Client: The target is a PsbP C-terminal domain-containing protein from a Saprospirales bacterium: MSFEAIKPVAILFSALIFMSAHSSAFHSDNWVRVVESEGNFSIKVPGDWRKSERKVADPVFGDILLHQYVLLDTFSSSEPMVYTLLYTDYPSDLVHQDSIDLMEEFFLATAESAEYSVAGKLIYSDELHNMKCPGYTWRIHYNQGEAVIRSRAYLCCSRLYIISVAGPSGQTPNERIFPFFDSFRLITPCIS

The starting minibinder is: MSIEELKKKLREFQKKELEKLKKEFKEAYKDDTEEPEAKYIMEAAVIATIFSALAFGLALASRR

Predicted structure:
Amino acid sequence: MSFEAIKPVAILFSALIFMSAHSSAFHSDNWVRVVESEGNFSIKVPGDWRKSERKVADPVFGDILLHQYVLLDTFSSSEPMVYTLLYTDYPSDLVHQDSIDLMEEFFLATAESAEYSVAGKLIYSDELHNMKCPGYTWRIHYNQGEAVIRSRAYLCCSRLYIISVAGPSGQTPNERIFPFFDSFRLITPCIS
Amino acid sequence: MSIEELKKKLREFQKKELEKLKKEFKEAYKDDTEEPEAKYIMEAAVIATIFSALAFGLALASRR
Repeated sequence: MSFEAIKPVAILFSALIFMSAHSSAFHSDNWVRVVESEGNFSIKVPGDWRKSERKVADPVFGDILLHQYVLLDTFSSSEPMVYTLLYTDYPSDLVHQDSIDLMEEFFLATAESAEYSVAGKLIYSDELHNMKCPGYTWRIHYNQGEAVIRSRAYLCCSRLYIISVAGPSGQTPNERIFPFFDSFRLITPCIS
Repeated sequence: MSIEELKKKLREFQKKELEKLKKEFKEAYKDDTEEPEAKYIMEAAVIATIFSALAFGLALASRR
């Protein structure tokens, strides 16, 4: 029995194992943390998203500027179809995290406004305490119960952040939805 | 202005703004999907997030 005959076979098996391991590792790198300095946030997204700005003549606040980021995923029926983040600044003398009594009522109005816009049904809402900013979470069923929006809102000083995902009902939140939501960070804490 | 008049004004603002957004987004995602239901699901979610941002003015005014 020759060591030379055994060595070529062993080398080939080792190379195949090595290549297989590298292929699996490369598949896991589809999420990127984006840093948005003007918005004072970073978040992980599973692709490229588009930014837009919209000015709205609000009856109470006057002109407010809405900044929105949207990622659409049209090729997966088991994953969210929409990932979006919106932020806007309110006048600091009218809206601030330290100056709004009954913050839950304001957040509930936020969830109910979203519900109205899609003619949906708000099926879950609750306060969030996972950041220094007051937060709220909600879930709306729409499209005859076949679609769902999940949202988180935070009021950080006078800036409202709204983070949403949407897609067909019955999706599991563990692979994409919670990783997206939980990756949201302020770059610099707001100081009142 | 009475609370009822303010609520009516804010409801009219919401209705008008929603119609404006739906018209604006009518063509927004045609290149992203050809499926009408998928297009609606995406459009509605983007609009709902915008509408969430409009609620603070309504809530603040309703407390007066």

Where do they meet?

Consultant: The binder's two helices lie against a largely hydrophobic target surface, with V82, L86 and I162 on strands, F106, T110 and A114 on a helix, and F61 and Y90 in loops. All structures and binding effects here are computed, not measured.

Client: If the first candidate gives the binder E37R, S52H and R63I, which way does binding move?

Consultant: Sharply downward, the predictions say. R37 trades a hydrogen bond to target N143 for a salt bridge to E79, and I63 still touches target F106. Binder S52 sits against target I162; histidine also reaches T110, A114 and W138, possibly crowding that spot.

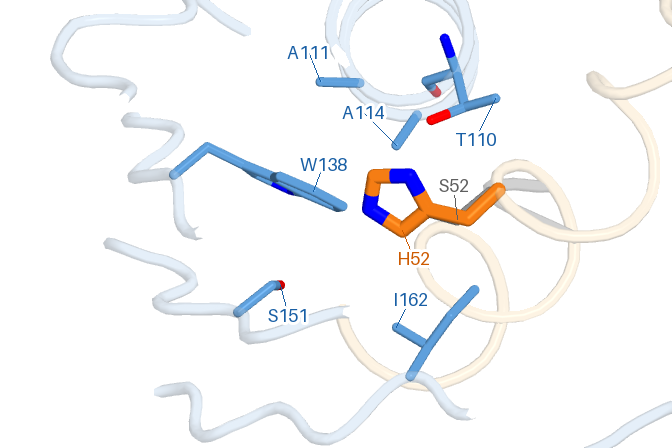
S52H near target T110, W138 and I162, with the old side chain gray, the new orange and target residues blue. The close-ups each come from a single predicted structure, whose polar contacts are dashed; the discussion ignores those that don't recur across predictions.

Client: Do F13L, K15L and A48P hurt or help?

Consultant: They hurt predicted binding badly. L13 loses most of phenylalanine's packing against target V56 and P59, while position 15 remains peripheral. P48 keeps contact with target A114, but proline lacks a backbone NH and may disrupt the second helix.

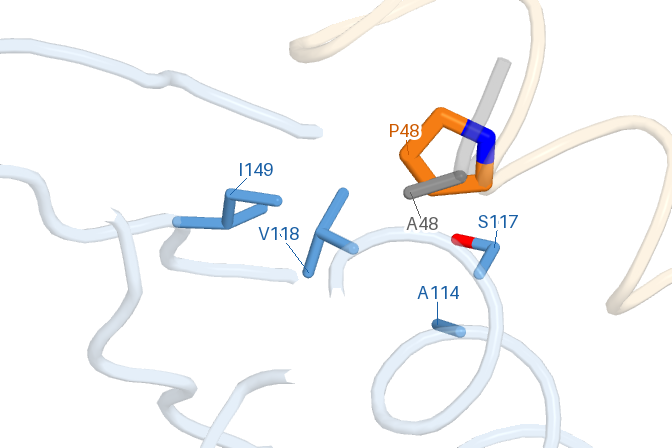
A48P beside target A114 and V118.

Client: Do A55K, F56E, G57A and L60V cost us anything?

Consultant: Yes, modelled binding falls, and the binder shifts. Its F56 nestles among target F61, Y90, F106 and other hydrophobic residues, whereas glutamate finds no lasting contact, plausibly because burying charge is costly. V60 also loses target F61, though K55 hydrogen-bonds to target T110.

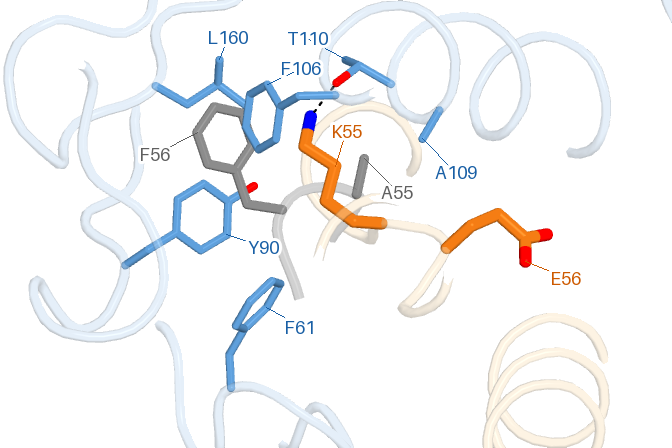
F56E and A55K near target F61, F106 and T110, with the old binder overlaid on the new pose.

Client: Say we introduce L21I, D32N and A38L. Gain, loss or no real change?

Consultant: A predicted loss. I21 keeps target R54, and L38 adds packing against target L72 and P80. Neutral N32, however, gives up aspartate's salt bridge to target R50, which may contribute.

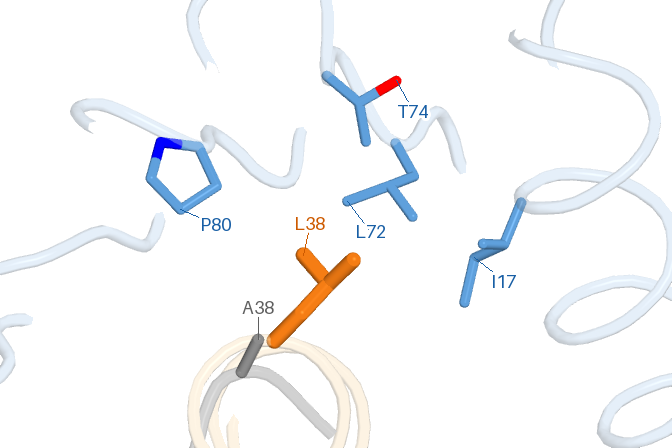
A38L near target L72 and P80, with the old binder overlaid on the new pose.

Client: Where would F13Y, Y40F, A48L and T49S take binding?

Consultant: Probably nowhere; the prediction stays flat. L48 extends beyond target A114 to V118 and I149, while S49 keeps target L86 but loses threonine's hydrogen bond to S164. Y13 swaps packing for a hydrogen bond to target A57, and F40 retains its partners. Gains and losses may cancel.

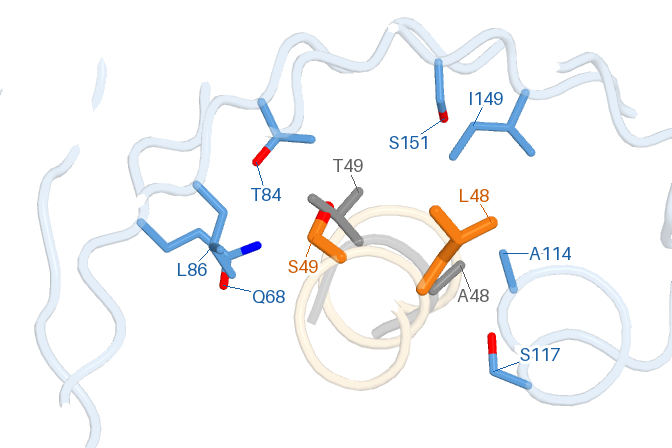
A48L and T49S among target L86, A114 and I149.

Client: Would D32I, A45F, S52V and L54N help or hurt?

Consultant: They are expected to hurt greatly, and the binder moves. F45 leaves alanine's place against target V82 and I149, V52 loses target I162, and I32 cannot pair with target R50. Added bulk at 45 and 52 may displace the helix, despite N54's new hydrogen bond to target S113.

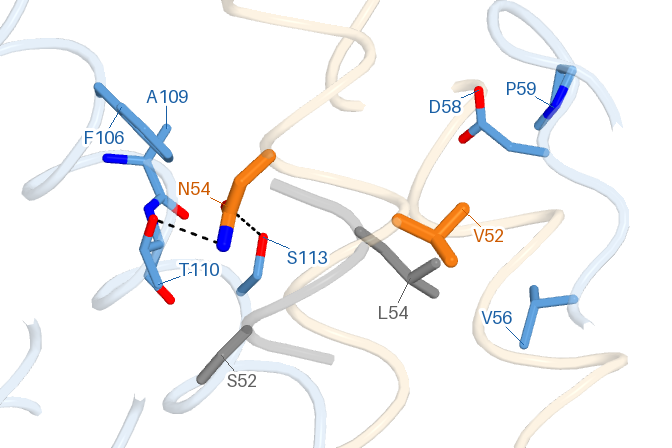
S52V and L54N near target V56, T110 and S113, with the old binder overlaid on the new pose.

Client: Is there a price for S52K, L54M, F56L and A59S?

Consultant: Yes, a steep one in predicted binding. This candidate cannot be placed reliably, so its contacts are unknown. Lysine may be too long and charged for serine's spot beside target I162, and leucine may underfill the pocket around binder F56.

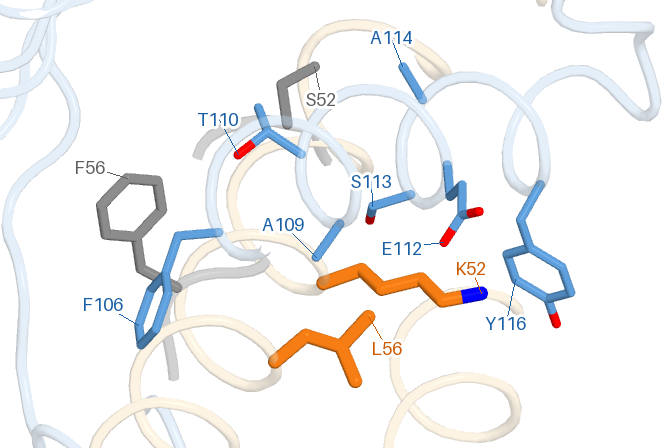
F56L and S52K near target F106, T110 and A114, with the variant overlaid on the earlier pose.

Client: Suppose we make M42I, A45L and I50L. Gain, loss or neither?

Consultant: Loss, by prediction. I42 drops methionine's contacts with target T74 and M81, and L50 trades target Q68 and L86 for V56 and L66. L45 touches more of the target's strands than alanine does, so extra contact need not mean a better fit.

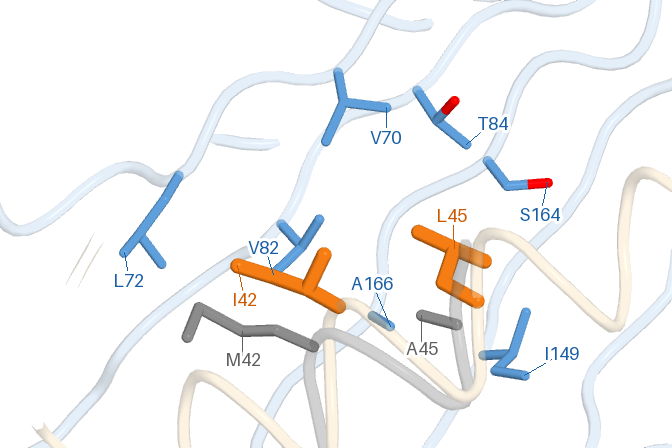
A45L and M42I against target L72, V82 and I149.

Client: If the binder acquires A28E, S52G and A55G, where does binding go?

Consultant: Upward, the predictions suggest, making this the current lead. Unlike alanine, E28 engages the target, forming a salt bridge with R54 and hydrogen bonds with R50 and the target's own S52. The backbone of binder G52 hydrogen-bonds to target T110, while G55 only grazes that helix. Glycine may permit a closer approach, but no mutation can be credited alone.

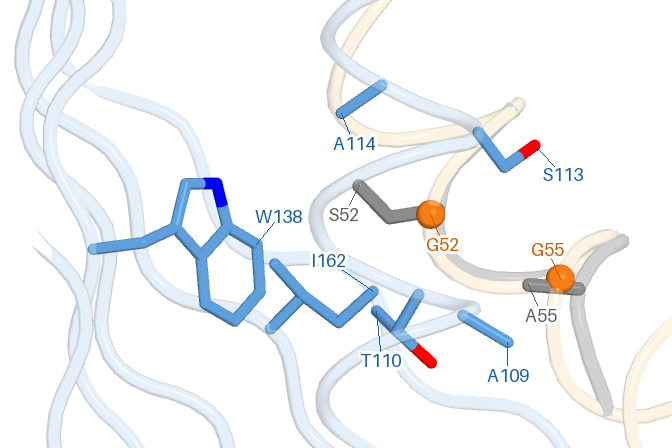
S52G and A55G facing target A109, T110 and S113.

Client: On that lead, do E37L, G52L and L54R hurt or help?

Consultant: They hurt computed binding severely. L37 keeps target P80, and R54 hydrogen-bonds to target A57. L52 reaches target W138 and I162 but loses glycine's hydrogen bond, while binder I50 loses target Q68 and L86. Bulk at 52 may be prying the helix away.

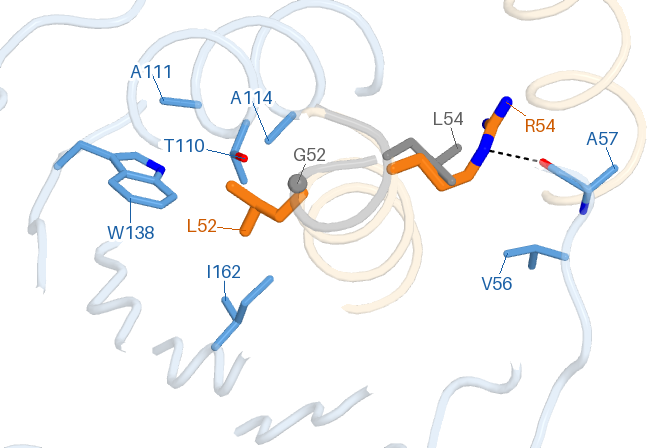
G52L and L54R near target A57, T110 and W138.

Client: Do Q14I, Y40Q and I41V cost any binding?

Consultant: No, predicted binding holds, and the current lead stays. I14 adds target S113 and S117 to its Y116 contact. That may offset Q40 losing tyrosine's packing against target Y142 and N143, and the shorter V41 losing target G167 and P168.

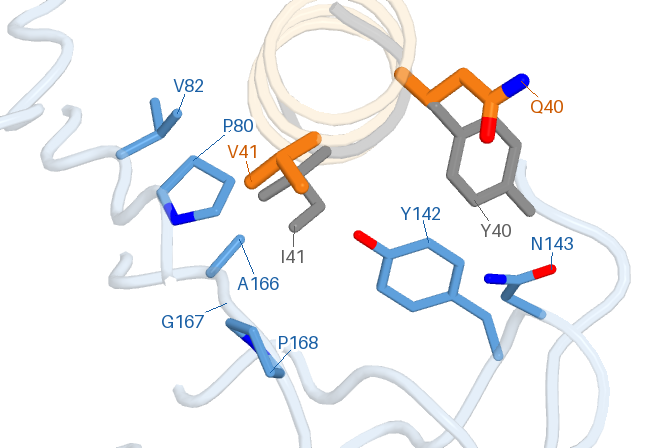
I41V and Y40Q near target V82, Y142 and P168.

Client: Say we engineer in E34I, T49G, I50V and F51I. Gain, loss or no change?

Consultant: A predicted gain, and this becomes the current lead. I34 finds hydrophobic packing against target L72, where glutamate has no stable partner. The others shrink: G49 surrenders threonine's packing and hydrogen bond, V50 keeps target R54 and L66, and I51 keeps target S113 and S117 but loses Y116. A slimmer helix may seat better, though contacts alone don't explain the gain.

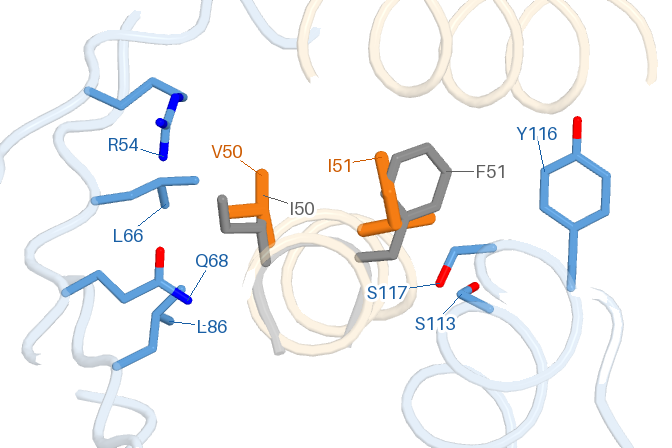
I50V and F51I near target R54, L66, S113 and S117.

Client: Which direction would D32S, V46I and F56I move binding?

Consultant: Neither, as modelled, so they aren't kept. Binder position 32 is already disengaged, and I46 retains target Q68 and V70. I56 reaches less of the pocket than phenylalanine but still meets target F61, Y90 and F106, which may suffice.

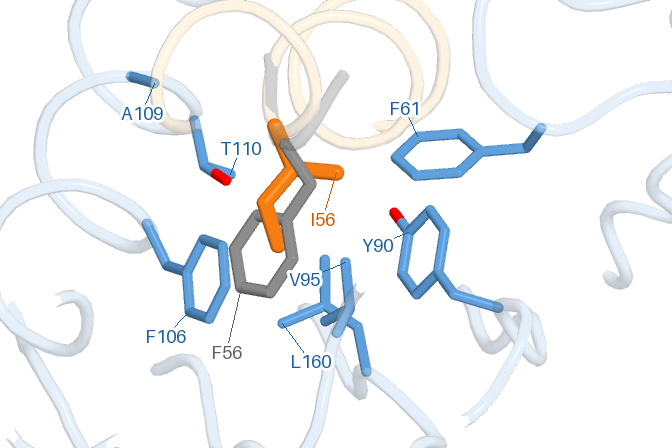
F56I among target F61, Y90 and F106.

Client: Are Y29L, A48G and L54V helpful or harmful?

Consultant: Very harmful to predicted binding. Binder positions 29 and 54 make little contact before or after. G48 loses most of alanine's packing against target A114, and another glycine may destabilize a helix already rich in them.

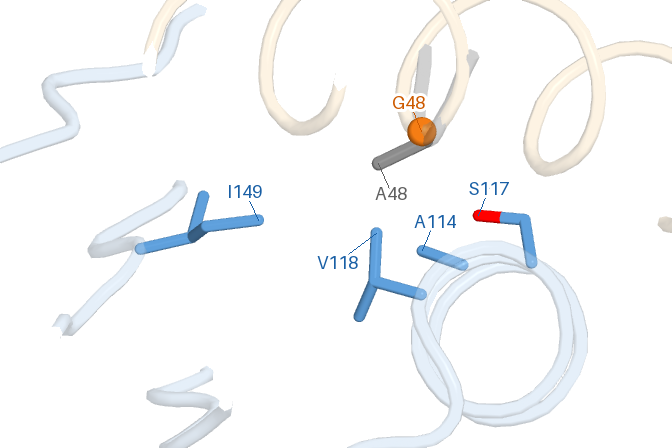
A48G beside target A114 and S117.

Client: Do we sacrifice anything with Y40F, A44G, L54F and R64E?

Consultant: No, binding is expected to hold, leaving the current lead in place. F40 keeps target Y142 and N143, and position 64 stays peripheral. F54 gains packing against target V56 and L66, perhaps balancing G44's reduced contact with target V118 and Y142.

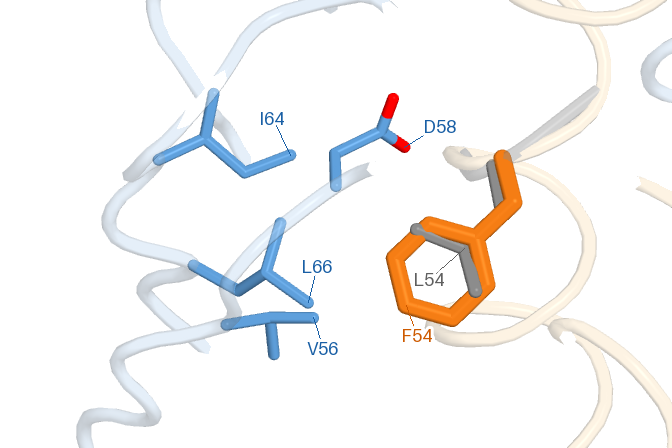
L54F beside target V56 and L66.

Client: Which design comes out best?

Consultant: The one combining A28E, S52G and A55G with E34I, T49G, I50V and F51I. It has a confidently modelled interface and is predicted to bind far better than the start: MSIEELKKKLREFQKKELEKLKKEFKEEYKDDTIEPEAKYIMEAAVIAGVIGALGFGLALASRR

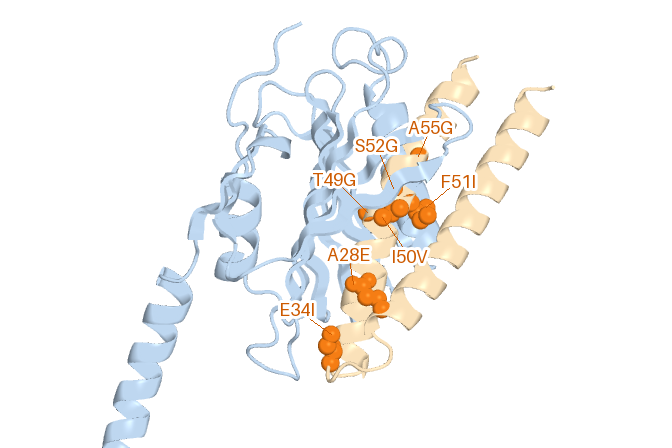
The final complex, with the target pale blue, the binder pale orange and side chains that differ from the start as orange spheres.

Client: So what does this target want from a binder?

Consultant: The predictions favor a hydrophobic second helix with a slim middle. At one end, binder I41 and M42 cover the area around target V82. At the other, binder F56 and L60 meet target F61 and F106, with isoleucine tolerated at 56. Between them, the best design has glycine at 49, 52 and 55, and alanine at 45 and 48, though leucine also fits at 48.

Around the edges, binder F13 rests against target V56 and P59, I34 covers target L72, and E24 and R63 form salt bridges with target R54 and with D101 and E105, respectively.

The predictions disfavor anything larger than serine at 52, bulk at 45, proline or glycine at 48, and glutamate at 56. Because the mutations come in groups, each of these preferences remains an inference.